Designing an antibody Fv against phenol hydroxylase P2 protein

The target is the phenol hydroxylase P2 protein from Candidatus Kryptonia, or possibly one domain of it. Its site spans helices, strands and loops, and the binder is an antibody Fv.

Target sequence: MVAVETKRERFVSVDLQKTEEGYNVLRAILKDNPDAKVDEFPGYYKVKHSNKLTIKRETVESFMGRPWDTQEFNLVIISYSGNFAEWDDEKIVIQWDTHM

Starting Fv: VH: EVQLVESGGGLVKPGGSLRLSCAASGFTFSSYNMHWVRQTPEKRLEWVATIFKDGSYKYFPDSVKGRFTISRDNAKNSLYLQMNSLRAEDTAVYYCARLKRAPNELGARFYDVWGQGTTVTVSS VL: DIVMTQTPLSLSVTPGQPASISCKSSQRLVSLSGNSLLNWYLQKPGQSPQLLIYYASNRASGVPDRFSGSGSGTDFTLKISRVEAEDVGVYYCMQYLKLPYTFGGGTKVEIK

This is the structural model for those sequences.
């Protein structure tokens, strides 16, 4: 059990539904976060980054081909790891706090 | 004091055009996304347009998309709604509204300041 | 579109008595953080709407504590514990989970 906890270098992550909307959000995240990594599972995509993930409304809309409110992120996400540092009309930022 | 004041409403025939203005004062206008919300004669409230603080993004429901445009002039603290090809169902009181987020509550959004409204009547 | 249904359409209340307004959404409004993306507005006679409640239950600044919001998922309630003359007007719920933002049809509150 200790070995699992020694891997505490916390990645920020989001798990996205395998829907058309979830895939478009995935594409937007990969475009705006070039160092992000994706693991594909039967029911979802897991997107990870060692530092932070930024989801920009503009980029999501470019893939959606329609208006997209950042609140709609609630509809495509299954789970996440990290803290929401920002969530406004223009973008969502997920990162861990730097507290001891 | 934070204020929003709409103007430009009036009587117009179907197919006509009208331009609404909203003058902002008492706050840093360029820091806020702004919306237009209308109230029908039946007292229903409908969102009709959004513009981002820098003017880069503009959104509309299907009922007005292609007919209405929204713009802002941050140097003049002014918001505009250009309404074209007006229809009877566009008859309403039009409000400009400031969208705000609650301090320290990410994801909370609400219209915290509304103007007094300007009346648009579309009638033959 | 998310449909917001308010009941009753109107309410006649004796001063000092409680009032209760229902708002139902066609889909769940709960965010990942567990907050409900639902606001309540009051429009007093001759005035523009004003914010009353955000996140379904949080009173806006300056709103008296006789106003309380509750509910989650798809069912929400606004209560006025003791109606006063200044509470007359039309109450609206609003969802902002997704575009288009949509309002309930309104509930008119009158003093009997």
């Amino acid at each position: 059990m200790v070995a699992v906890e020694t891997k505490r270098e916390r990645f920020v992550s989001v798990d996205l539904q395998k829907t058309e909307e979830g895939y478009n959000v995935l594409r937007a995240i990969l475009k705006d976060n070039p160092d992000a990594k994706v693991d594909e599972f039967p029911g979802y995509y897991k997107v990870k980054h060692s530092n932070k993930l930024t989801i920009k409304r503009e980029t999501v809309e470019s893939f959606m081909g329609r208006p997209w409110d950042t609140q709609e992120f609630n509809l495509v996400i299954i789970s996440y790891s990290g803290n929401f540092a920002e969530w406004d009309d223009e973008k969502i930022v997920i990162q861990w706090d730097t507290h001891m | 004091e934070v204020q929003l004041v709409e103007s430009g409403g009036g009587l117009v025939k179907p197919g006509g055009s009208l331009r609404l203005s909203c003058a902002a004062s008492g706050f840093t206008f360029s820091s806020y996304n702004m919306h237009w919300v209308r109230q029908t004669p039946e007292k229903r409230l409908e969102w009709v347009a959004t513009i981002f603080k820098d003017g880069s993004y503009k959104y509309f429901p299907d009922s007005v998309k292609g007919r209405f445009t929204i713009s802002r002039d941050n140097a003049k603290n002014s918001l505009y709604l250009q309404m074209n090809s007006l229809r009877a169902e566009d008859t309403a009181v039009y409000y400009c509204a400031r969208l705000k987020r609650a301090p320290n509550e990410l994801g909370a959004r609400f219209y915290d300041v509304w103007g007094q409204g300007t009346t648009v009547t579309v009638s033959s | 579109d998310i449909v917001m249904t308010q009941t009753p359409l109107s309410l006649s209340v004796t001063p000092g008595q409680p009032a209760s307004i229902s708002c139902k959404s066609s889909q769940r409004l709960v965010s990942l953080s567990g907050n409900s993306l639902l606001n309540w507005y009051l429009q007093k006679p001759g005035q523009s709407p004003q914010l009353l409640i955000y996140y379904a239950s949080n009173r806006a600044s300056g709103v008296p504590d006789r106003f309380s919001g509750s509910g989650s998922g798809t069912d929400f309630t606004l209560k006025i514990s003791r109606v006063e003359a200044e509470d007359v007007g039309v109450y609206y719920c609003m969802q902002y989970l997704k575009l288009p933002y949509t309002f309930g049809g309104g509930t008119k509150v009158e003093i009997k």

The site includes R57, E58, E61, most of R66 to I77, Y80, and F84 to E90. Target residues have no prefix, while H: and L: mark the binder's heavy and light chains, numbered sequentially rather than by an antibody scheme. Nothing here is measured; all structures and outcomes are computed predictions.

Each design is built on and compared with the baseline, the best design so far. Its replacements carry forward only if it becomes the new baseline.

1. Problem: H:F52 rests against R57, D89 and E90, and H:L106 against F84 and E86. Is predicted binding preserved, improved, or reduced following F to D at position H:52 and L to P at position H:106? Solution: Reduced. The Fv cannot be placed reliably. Trading an aromatic ring for a negative charge beside two acids may be responsible, though neither replacement is tested alone.

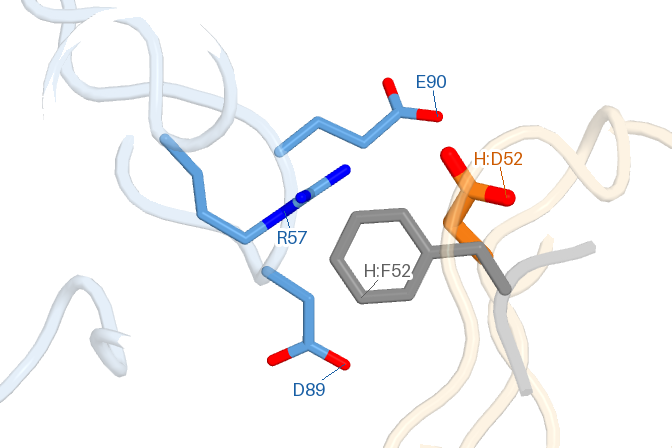
F to D at H:52, with the old side chain gray, the new one orange, and target residues R57, D89 and E90 blue. Here and below, any dashes link polar atoms that lie close in one sampled model; the text goes by what most predictions agree on, which may be fewer bonds.

2. Problem: H:N33 hydrogen-bonds to D89, and L:Y96 lies against Q71. Are N to V at position H:33 and Y to E at position L:96 harmful or helpful to the modelled complex? Solution: Harmful. No dependable arrangement emerges. Valine's side chain cannot hydrogen-bond, and glutamate brings negative charge to an acidic site; either could contribute.

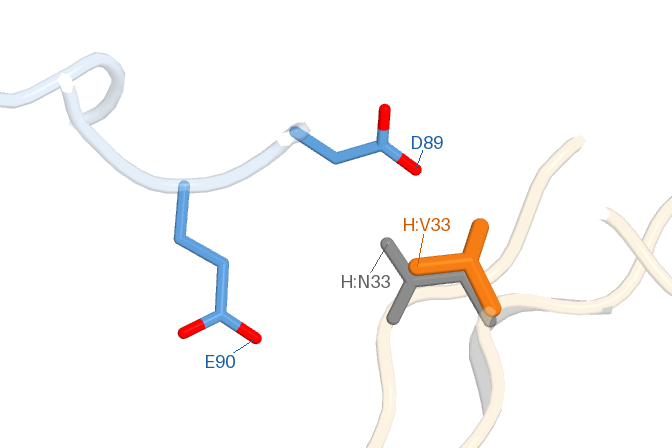
N to V at H:33, overlaid on the baseline pose with D89 and E90.

3. Problem: H:E105 and L:V30 make no stable target contact, while L:L97 touches N74 and L75. Are E to N at position H:105, V to S at position L:30 and L to I at position L:97 expected to harm binding? Solution: No, they are likely beneficial, and this becomes the baseline. H:N105 meets F84 and W87, L:S30 grazes N74, and L:I97 adds a backbone-to-backbone hydrogen bond with E72. L:R28 also engages N74 and L75, although L:K98 now sits near the similarly charged R66. Removing an acid plausibly lets CDR-H3 approach the acidic strand, but the credit is shared.

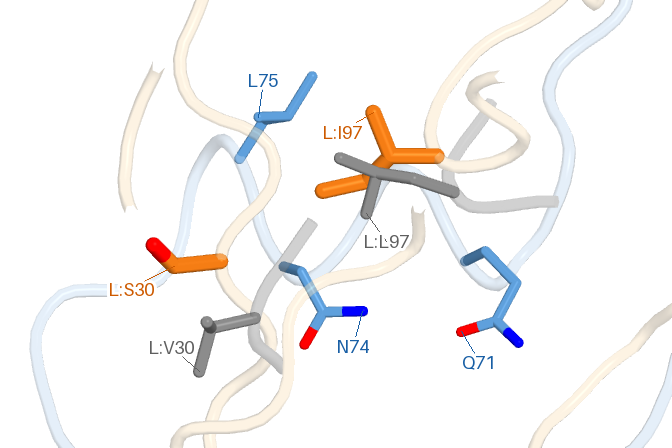
L to I at L:97 and V to S at L:30, with Q71, N74 and L75.

4. Problem: The backbone of H:G107 hydrogen-bonds to Q71, and L:I97 contacts E72, N74 and L75. Is predicted binding preserved, improved, or reduced following G to K at position H:107 and I to R at position L:97? Solution: Greatly reduced. The Fv's placement becomes uncertain. Long, charged side chains may not fit where the backbone approaches the target so closely.

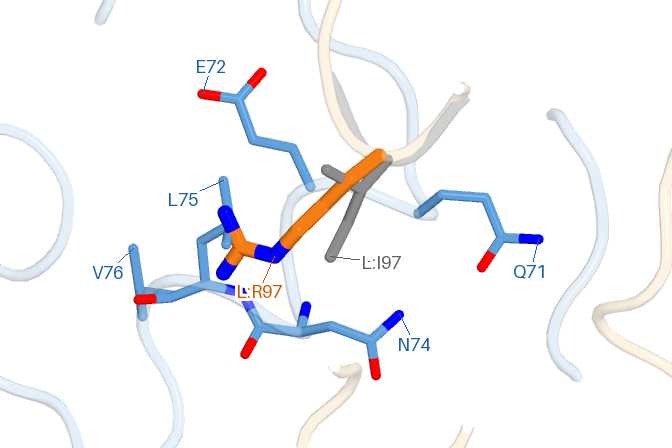
I to R at L:97, overlaid on the baseline pose with E72, N74 and L75.

5. Problem: H:N105 touches F84 and W87, and L:L99 touches P67 and D69. Are N to V at position H:105 and L to N at position L:99 harmful or helpful to the modelled complex? Solution: Harmful. H:V105 lies against F84 and E86, but L:N99 only brushes W68, D69 and E72, and H:Y59 loses its hold on R57. Looser packing along this target loop may explain the decline.

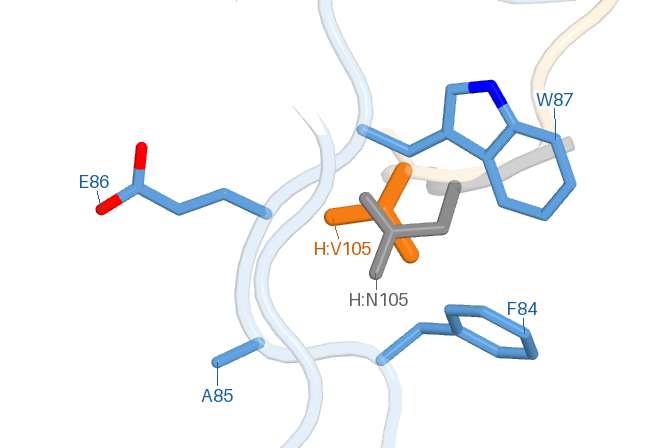
N to V at H:105, with F84, A85, E86 and W87.

6. Problem: H:N104 has no lasting target contact, and H:L106 rests on W87. Are N to K at position H:104 and L to P at position H:106 expected to harm binding? Solution: No, they are likely beneficial, and both join the baseline. Neither new residue contacts the target steadily, though H:Y57 gains packing against R57. Proline may stiffen the loop, and lysine may complement the site's negative charge. Design 1 has the same proline, which casts suspicion on its aspartate.

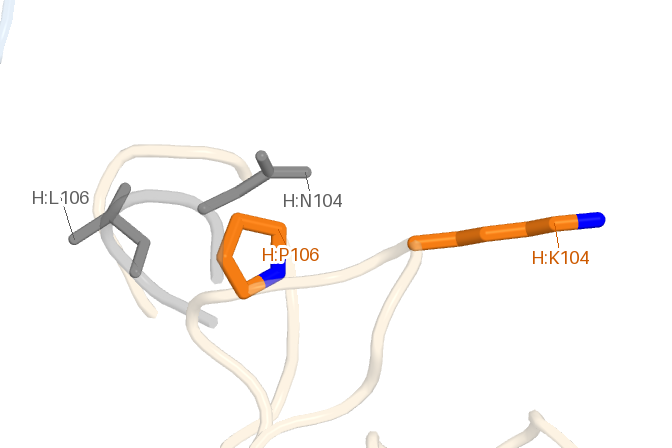
L to P at H:106 and N to K at H:104, with the earlier binder laid onto this design's pose.

7. Problem: H:D54 sits near the similarly charged E90, and L:S33 makes no stable contact. Is predicted binding preserved, improved, or reduced following D to N at position H:54 and S to D at position L:33? Solution: Improved, giving a new baseline. Neither new residue holds the target. Relief of repulsion from E90 is a plausible reason, since asparagine keeps aspartate's shape without its charge.

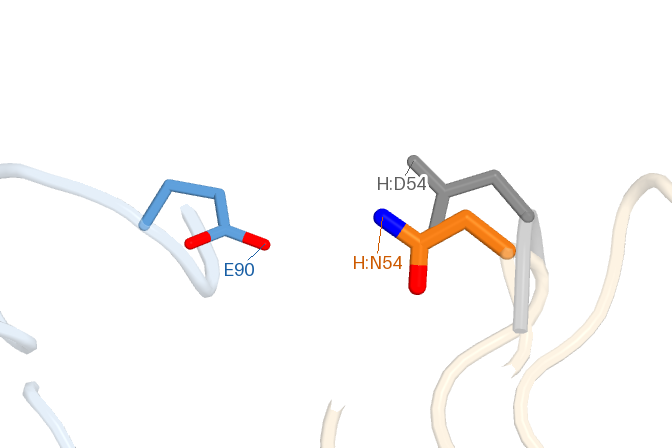
D to N at H:54, with E90.

8. Problem: L:S30 grazes N74, and L:L37 leans on Q71. Are S to D at position L:30 and L to G at position L:37 harmful or helpful to the modelled complex? Solution: Very harmful. No reliable complex is predicted. Glycine removes the side chain that meets Q71 and may loosen CDR-L1, while the added acid could also matter.

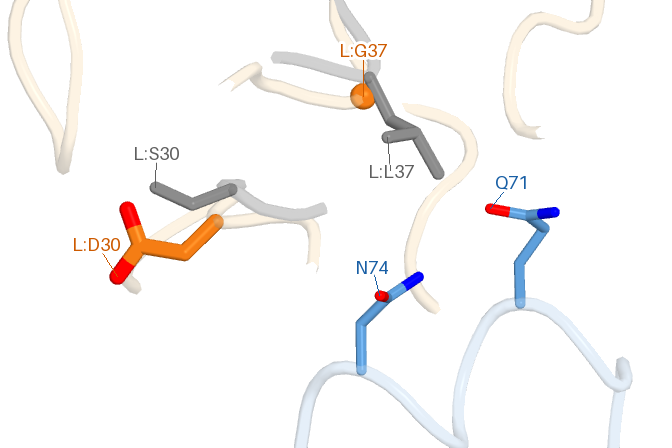
L to G at L:37 and S to D at L:30, with Q71 and N74.

9. Problem: L:S30 brushes N74, while L:L32 bonds to N74 through its backbone and nestles against I77, Y80, F84 and W87. Are S to N at position L:30 and L to G at position L:32 expected to harm binding? Solution: Yes, likely very harmful. The Fv finds no convincing position, probably because glycine cannot cover that hydrophobic patch.

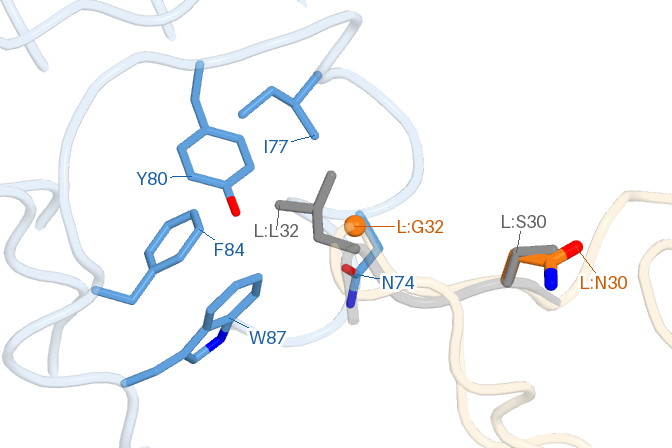
L to G at L:32 and S to N at L:30, overlaid on the baseline pose with N74, I77, Y80, F84 and W87.

10. Problem: L:K98 lies against E72 and L75 near R66, and L:Y101 hydrogen-bonds to D69. Is predicted binding preserved, improved, or reduced following K to H at position L:98 and Y to R at position L:101? Solution: Greatly reduced. L:H98 keeps the packing and L:R101 forms a salt bridge with D69. Meanwhile, H:R109 loses its bridge to D69, H:R101 loses its bridge to D89, and H:Y59 leaves P67. These exchanges do not clearly explain so large a drop.

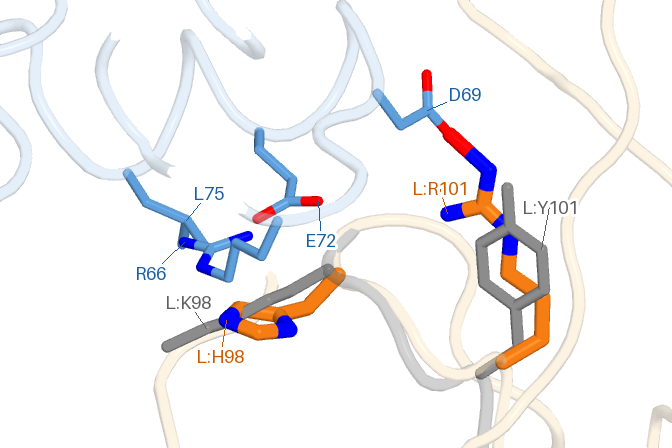
K to H at L:98 and Y to R at L:101, with R66, D69, E72 and L75.

11. Problem: Neither H:L99 nor H:A102 touches the target consistently. Are L to Y at position H:99 and A to G at position H:102 harmful or helpful to the modelled complex? Solution: Very helpful, and this becomes the baseline. The new residues also lack stable contacts, so they may act by reshaping CDR-H3. H:R101 gains a hydrogen bond to the W87 backbone, and H:Y57 gains one to E58. The two salt bridges lost in design 10 disappear here too, suggesting that neither is essential.

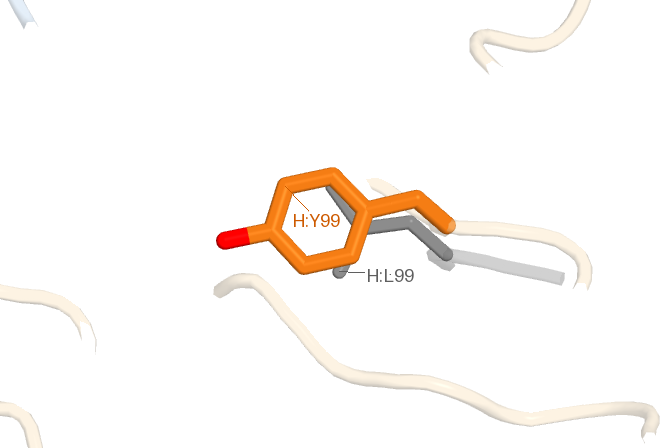
L to Y at H:99, with no target residue close enough to draw.

12. Problem: L:S31 hydrogen-bonds to N74, and L:K98 touches E72 and L75 near R66. Are S to Q at position L:31 and K to N at position L:98 expected to harm binding? Solution: Yes, likely very harmful. The pose is too uncertain to show new contacts. Glutamine may be too long for serine's bond, and asparagine too short for lysine's packing.

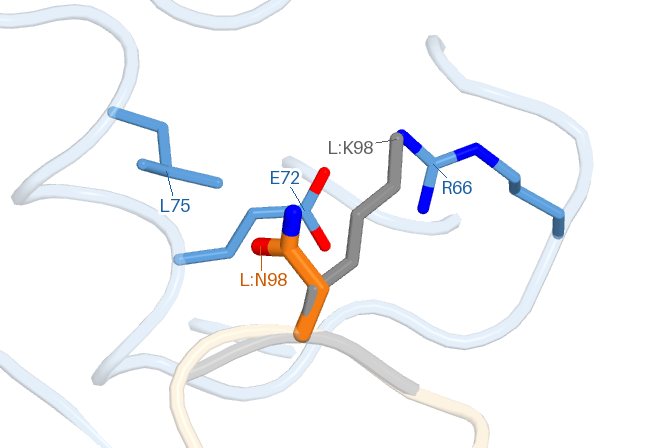
K to N at L:98, overlaid on the baseline pose with R66, E72 and L75.

13. Problem: H:Y57 hydrogen-bonds to E58 and touches E90, while L:L99 covers P67, W68 and D69. Is predicted binding preserved, improved, or reduced following Y to H at position H:57 and L to R at position L:99? Solution: Reduced. H:H57 bonds to R57 instead, L:R99 touches only D69, and H:F52 loses R57 and E90. Together with design 5, this suggests that leucine fits the target loop better than polar residues do.

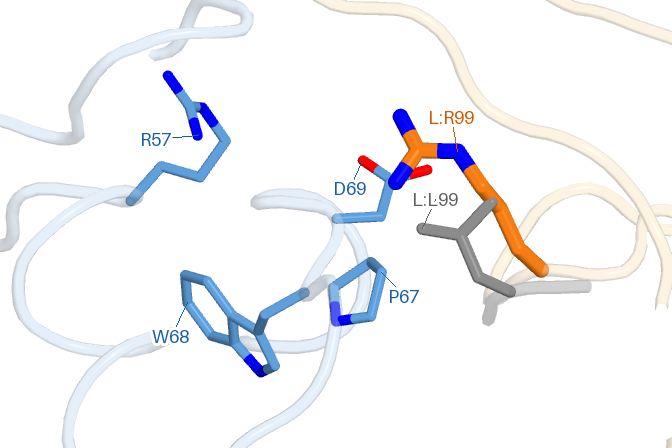
L to R at L:99, with R57, P67, W68 and D69.

14. Problem: H:P106 now rests on W87, and H:R109 forms a salt bridge with D89. Are P to H at position H:106 and R to K at position H:109 harmful or helpful to the modelled complex? Solution: Harmful. Both contacts survive, and the H:H106 backbone bonds to Q71. However, H:N105 loses the hydrogen bonds it makes in the baseline to the F84 and A85 backbone. Proline may be holding its neighbor in place.

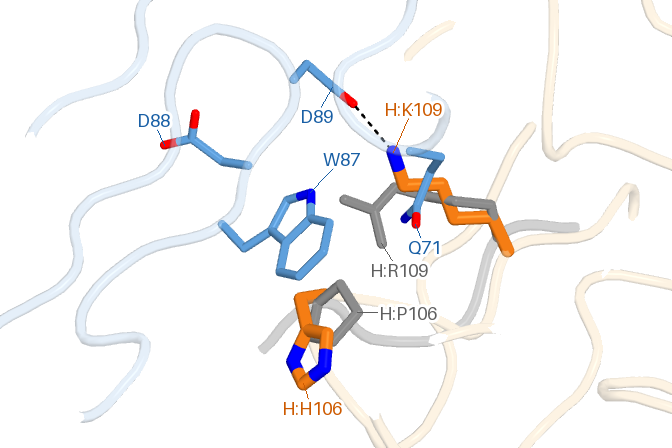
R to K at H:109 and P to H at H:106, with Q71, W87, D88 and D89.

15. Problem: H:R101 bonds to the W87 backbone and touches D88, while H:P106 meets W87. Are R to N at position H:101 and P to M at position H:106 expected to harm binding? Solution: Yes, likely harmful. H:N101 bonds to D89 and H:M106 covers F84 and W87, but H:N105 loses its bonds to the A85 and W87 backbone. The added packing apparently cannot make up for poorer alignment with the strand.

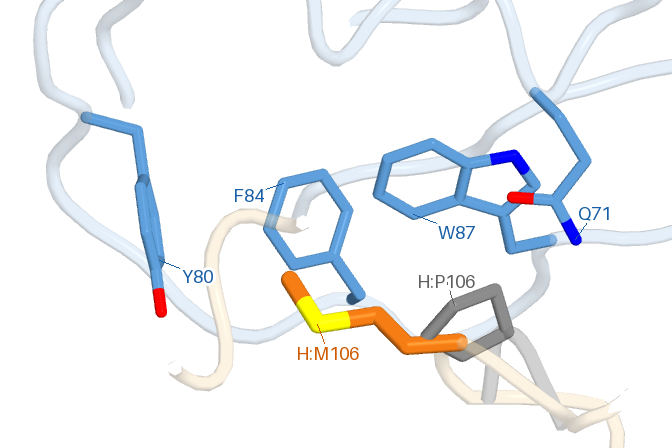
P to M at H:106, with Q71, Y80, F84 and W87.

16. Problem: H:F52 touches R57, D89 and E90; H:N105 bonds to the backbone of F84, A85 and W87; and L:R28 engages the N74 backbone and L75. Is predicted binding preserved, improved, or reduced following F to Q at position H:52, N to Y at position H:105 and R to I at position L:28? Solution: Greatly reduced. H:Q52 retains only D89, H:Y105 has no stable contact, and L:I28 merely skims L75. Weakening three attachment points together probably accounts for the size of the loss.

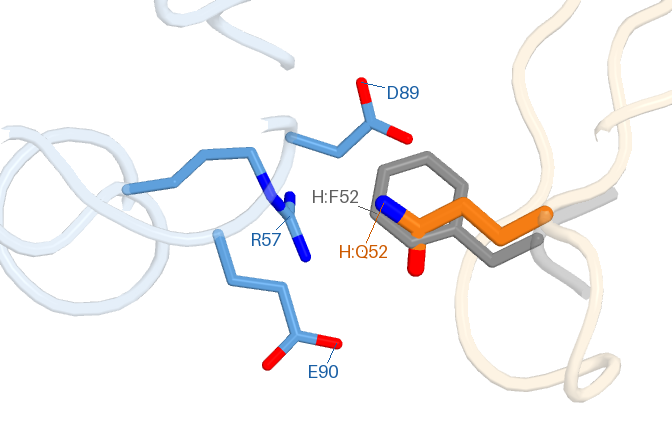
F to Q at H:52, with R57, D89 and E90.

17. Problem: H:P106 lies against W87, and L:S31 hydrogen-bonds to N74. Are P to L at position H:106 and S to D at position L:31 harmful or helpful to the modelled complex? Solution: Very harmful. The restored leucine still meets W87, but H:N105 loses its F84 and A85 bonds, and L:D31 hardly reaches N74. Lost hydrogen bonds on both chains plausibly add up.

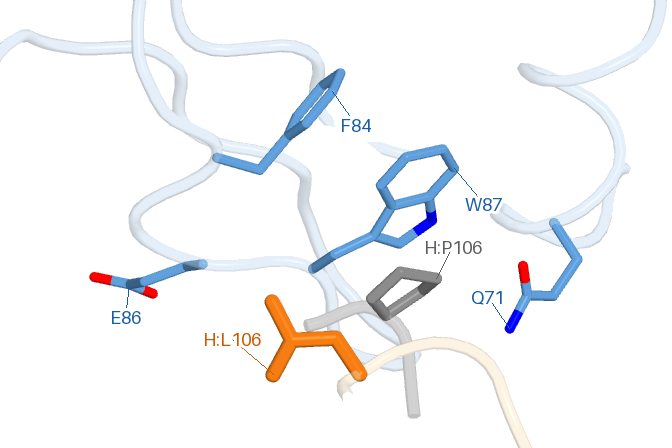
P to L at H:106, with Q71, F84, E86 and W87.

18. Problem: L:S30 skims N74, while L:L32 bonds to N74 and covers I77, Y80, F84 and W87. Are S to D at position L:30 and L to T at position L:32 expected to harm binding? Solution: Yes, likely very harmful. L:D30 still grazes N74, L:T32 keeps the backbone bond but misses Y80, and H:N105 loses its F84 and A85 bonds. Threonine may be too small and polar for the patch, although the aspartate, shared with design 8, could contribute.

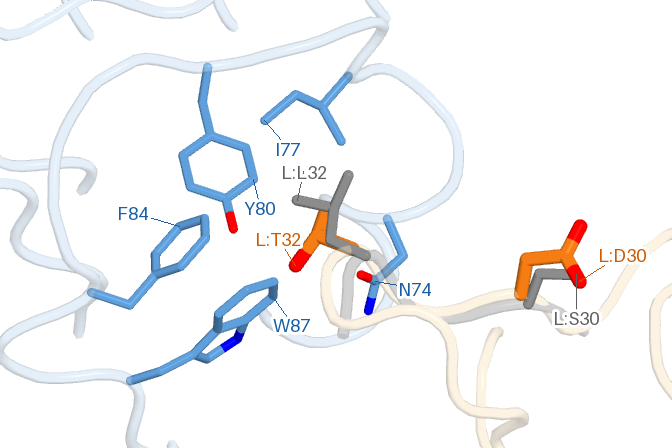
L to T at L:32 and S to D at L:30, with N74, I77, Y80, F84 and W87.

The best overall is design 11, which also carries the replacements from designs 3, 6 and 7. It is predicted to bind far better than the starting Fv, and its interface is modelled with confidence.

Final Fv: VH: EVQLVESGGGLVKPGGSLRLSCAASGFTFSSYNMHWVRQTPEKRLEWVATIFKNGSYKYFPDSVKGRFTISRDNAKNSLYLQMNSLRAEDTAVYYCARYKRGPKNPGARFYDVWGQGTTVTVSS VL: DIVMTQTPLSLSVTPGQPASISCKSSQRLSSLDGNSLLNWYLQKPGQSPQLLIYYASNRASGVPDRFSGSGSGTDFTLKISRVEAEDVGVYYCMQYIKLPYTFGGGTKVEIK

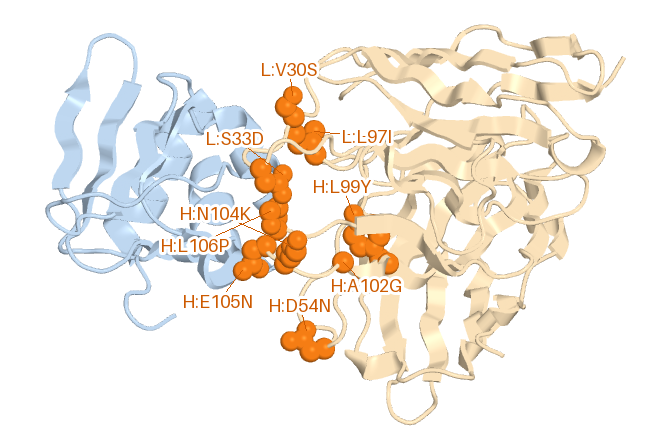
The whole final complex, with the target pale blue, the binder pale orange, and side chains that differ from the start as orange spheres.

What does this target want from a binder? Because replacements always come in groups, preferences at single positions remain inferences. On the heavy chain, the predictions favor aromatic residues at H:52, H:57 and H:59, facing the surface around R57, and a neutral residue at H:54 near E90. Along the F84 to D89 stretch, they favor asparagine at H:105 for bonding to the backbone, proline beside it at H:106, arginines at H:101 and H:109, and asparagine at H:33. Tyrosine at H:99 paired with glycine at H:102 appears to help indirectly.

On the light chain, the predictions favor leucines at L:32 on the hydrophobic patch, L:37 against Q71 and L:99 along P67 to D69. Tyrosines at L:96 and L:101 meet Q71 and D69, while L:R28, the small polar L:S31, L:I97 and L:K98 hold the region from E72 to L75.

The predictions disfavor acids beside D89 and E90, smaller or polar substitutes for those leucines, and long charged side chains at H:107 and L:97. They also suggest that an extra salt bridge or packing contact is a poor trade when it disturbs the fit of the surrounding loops.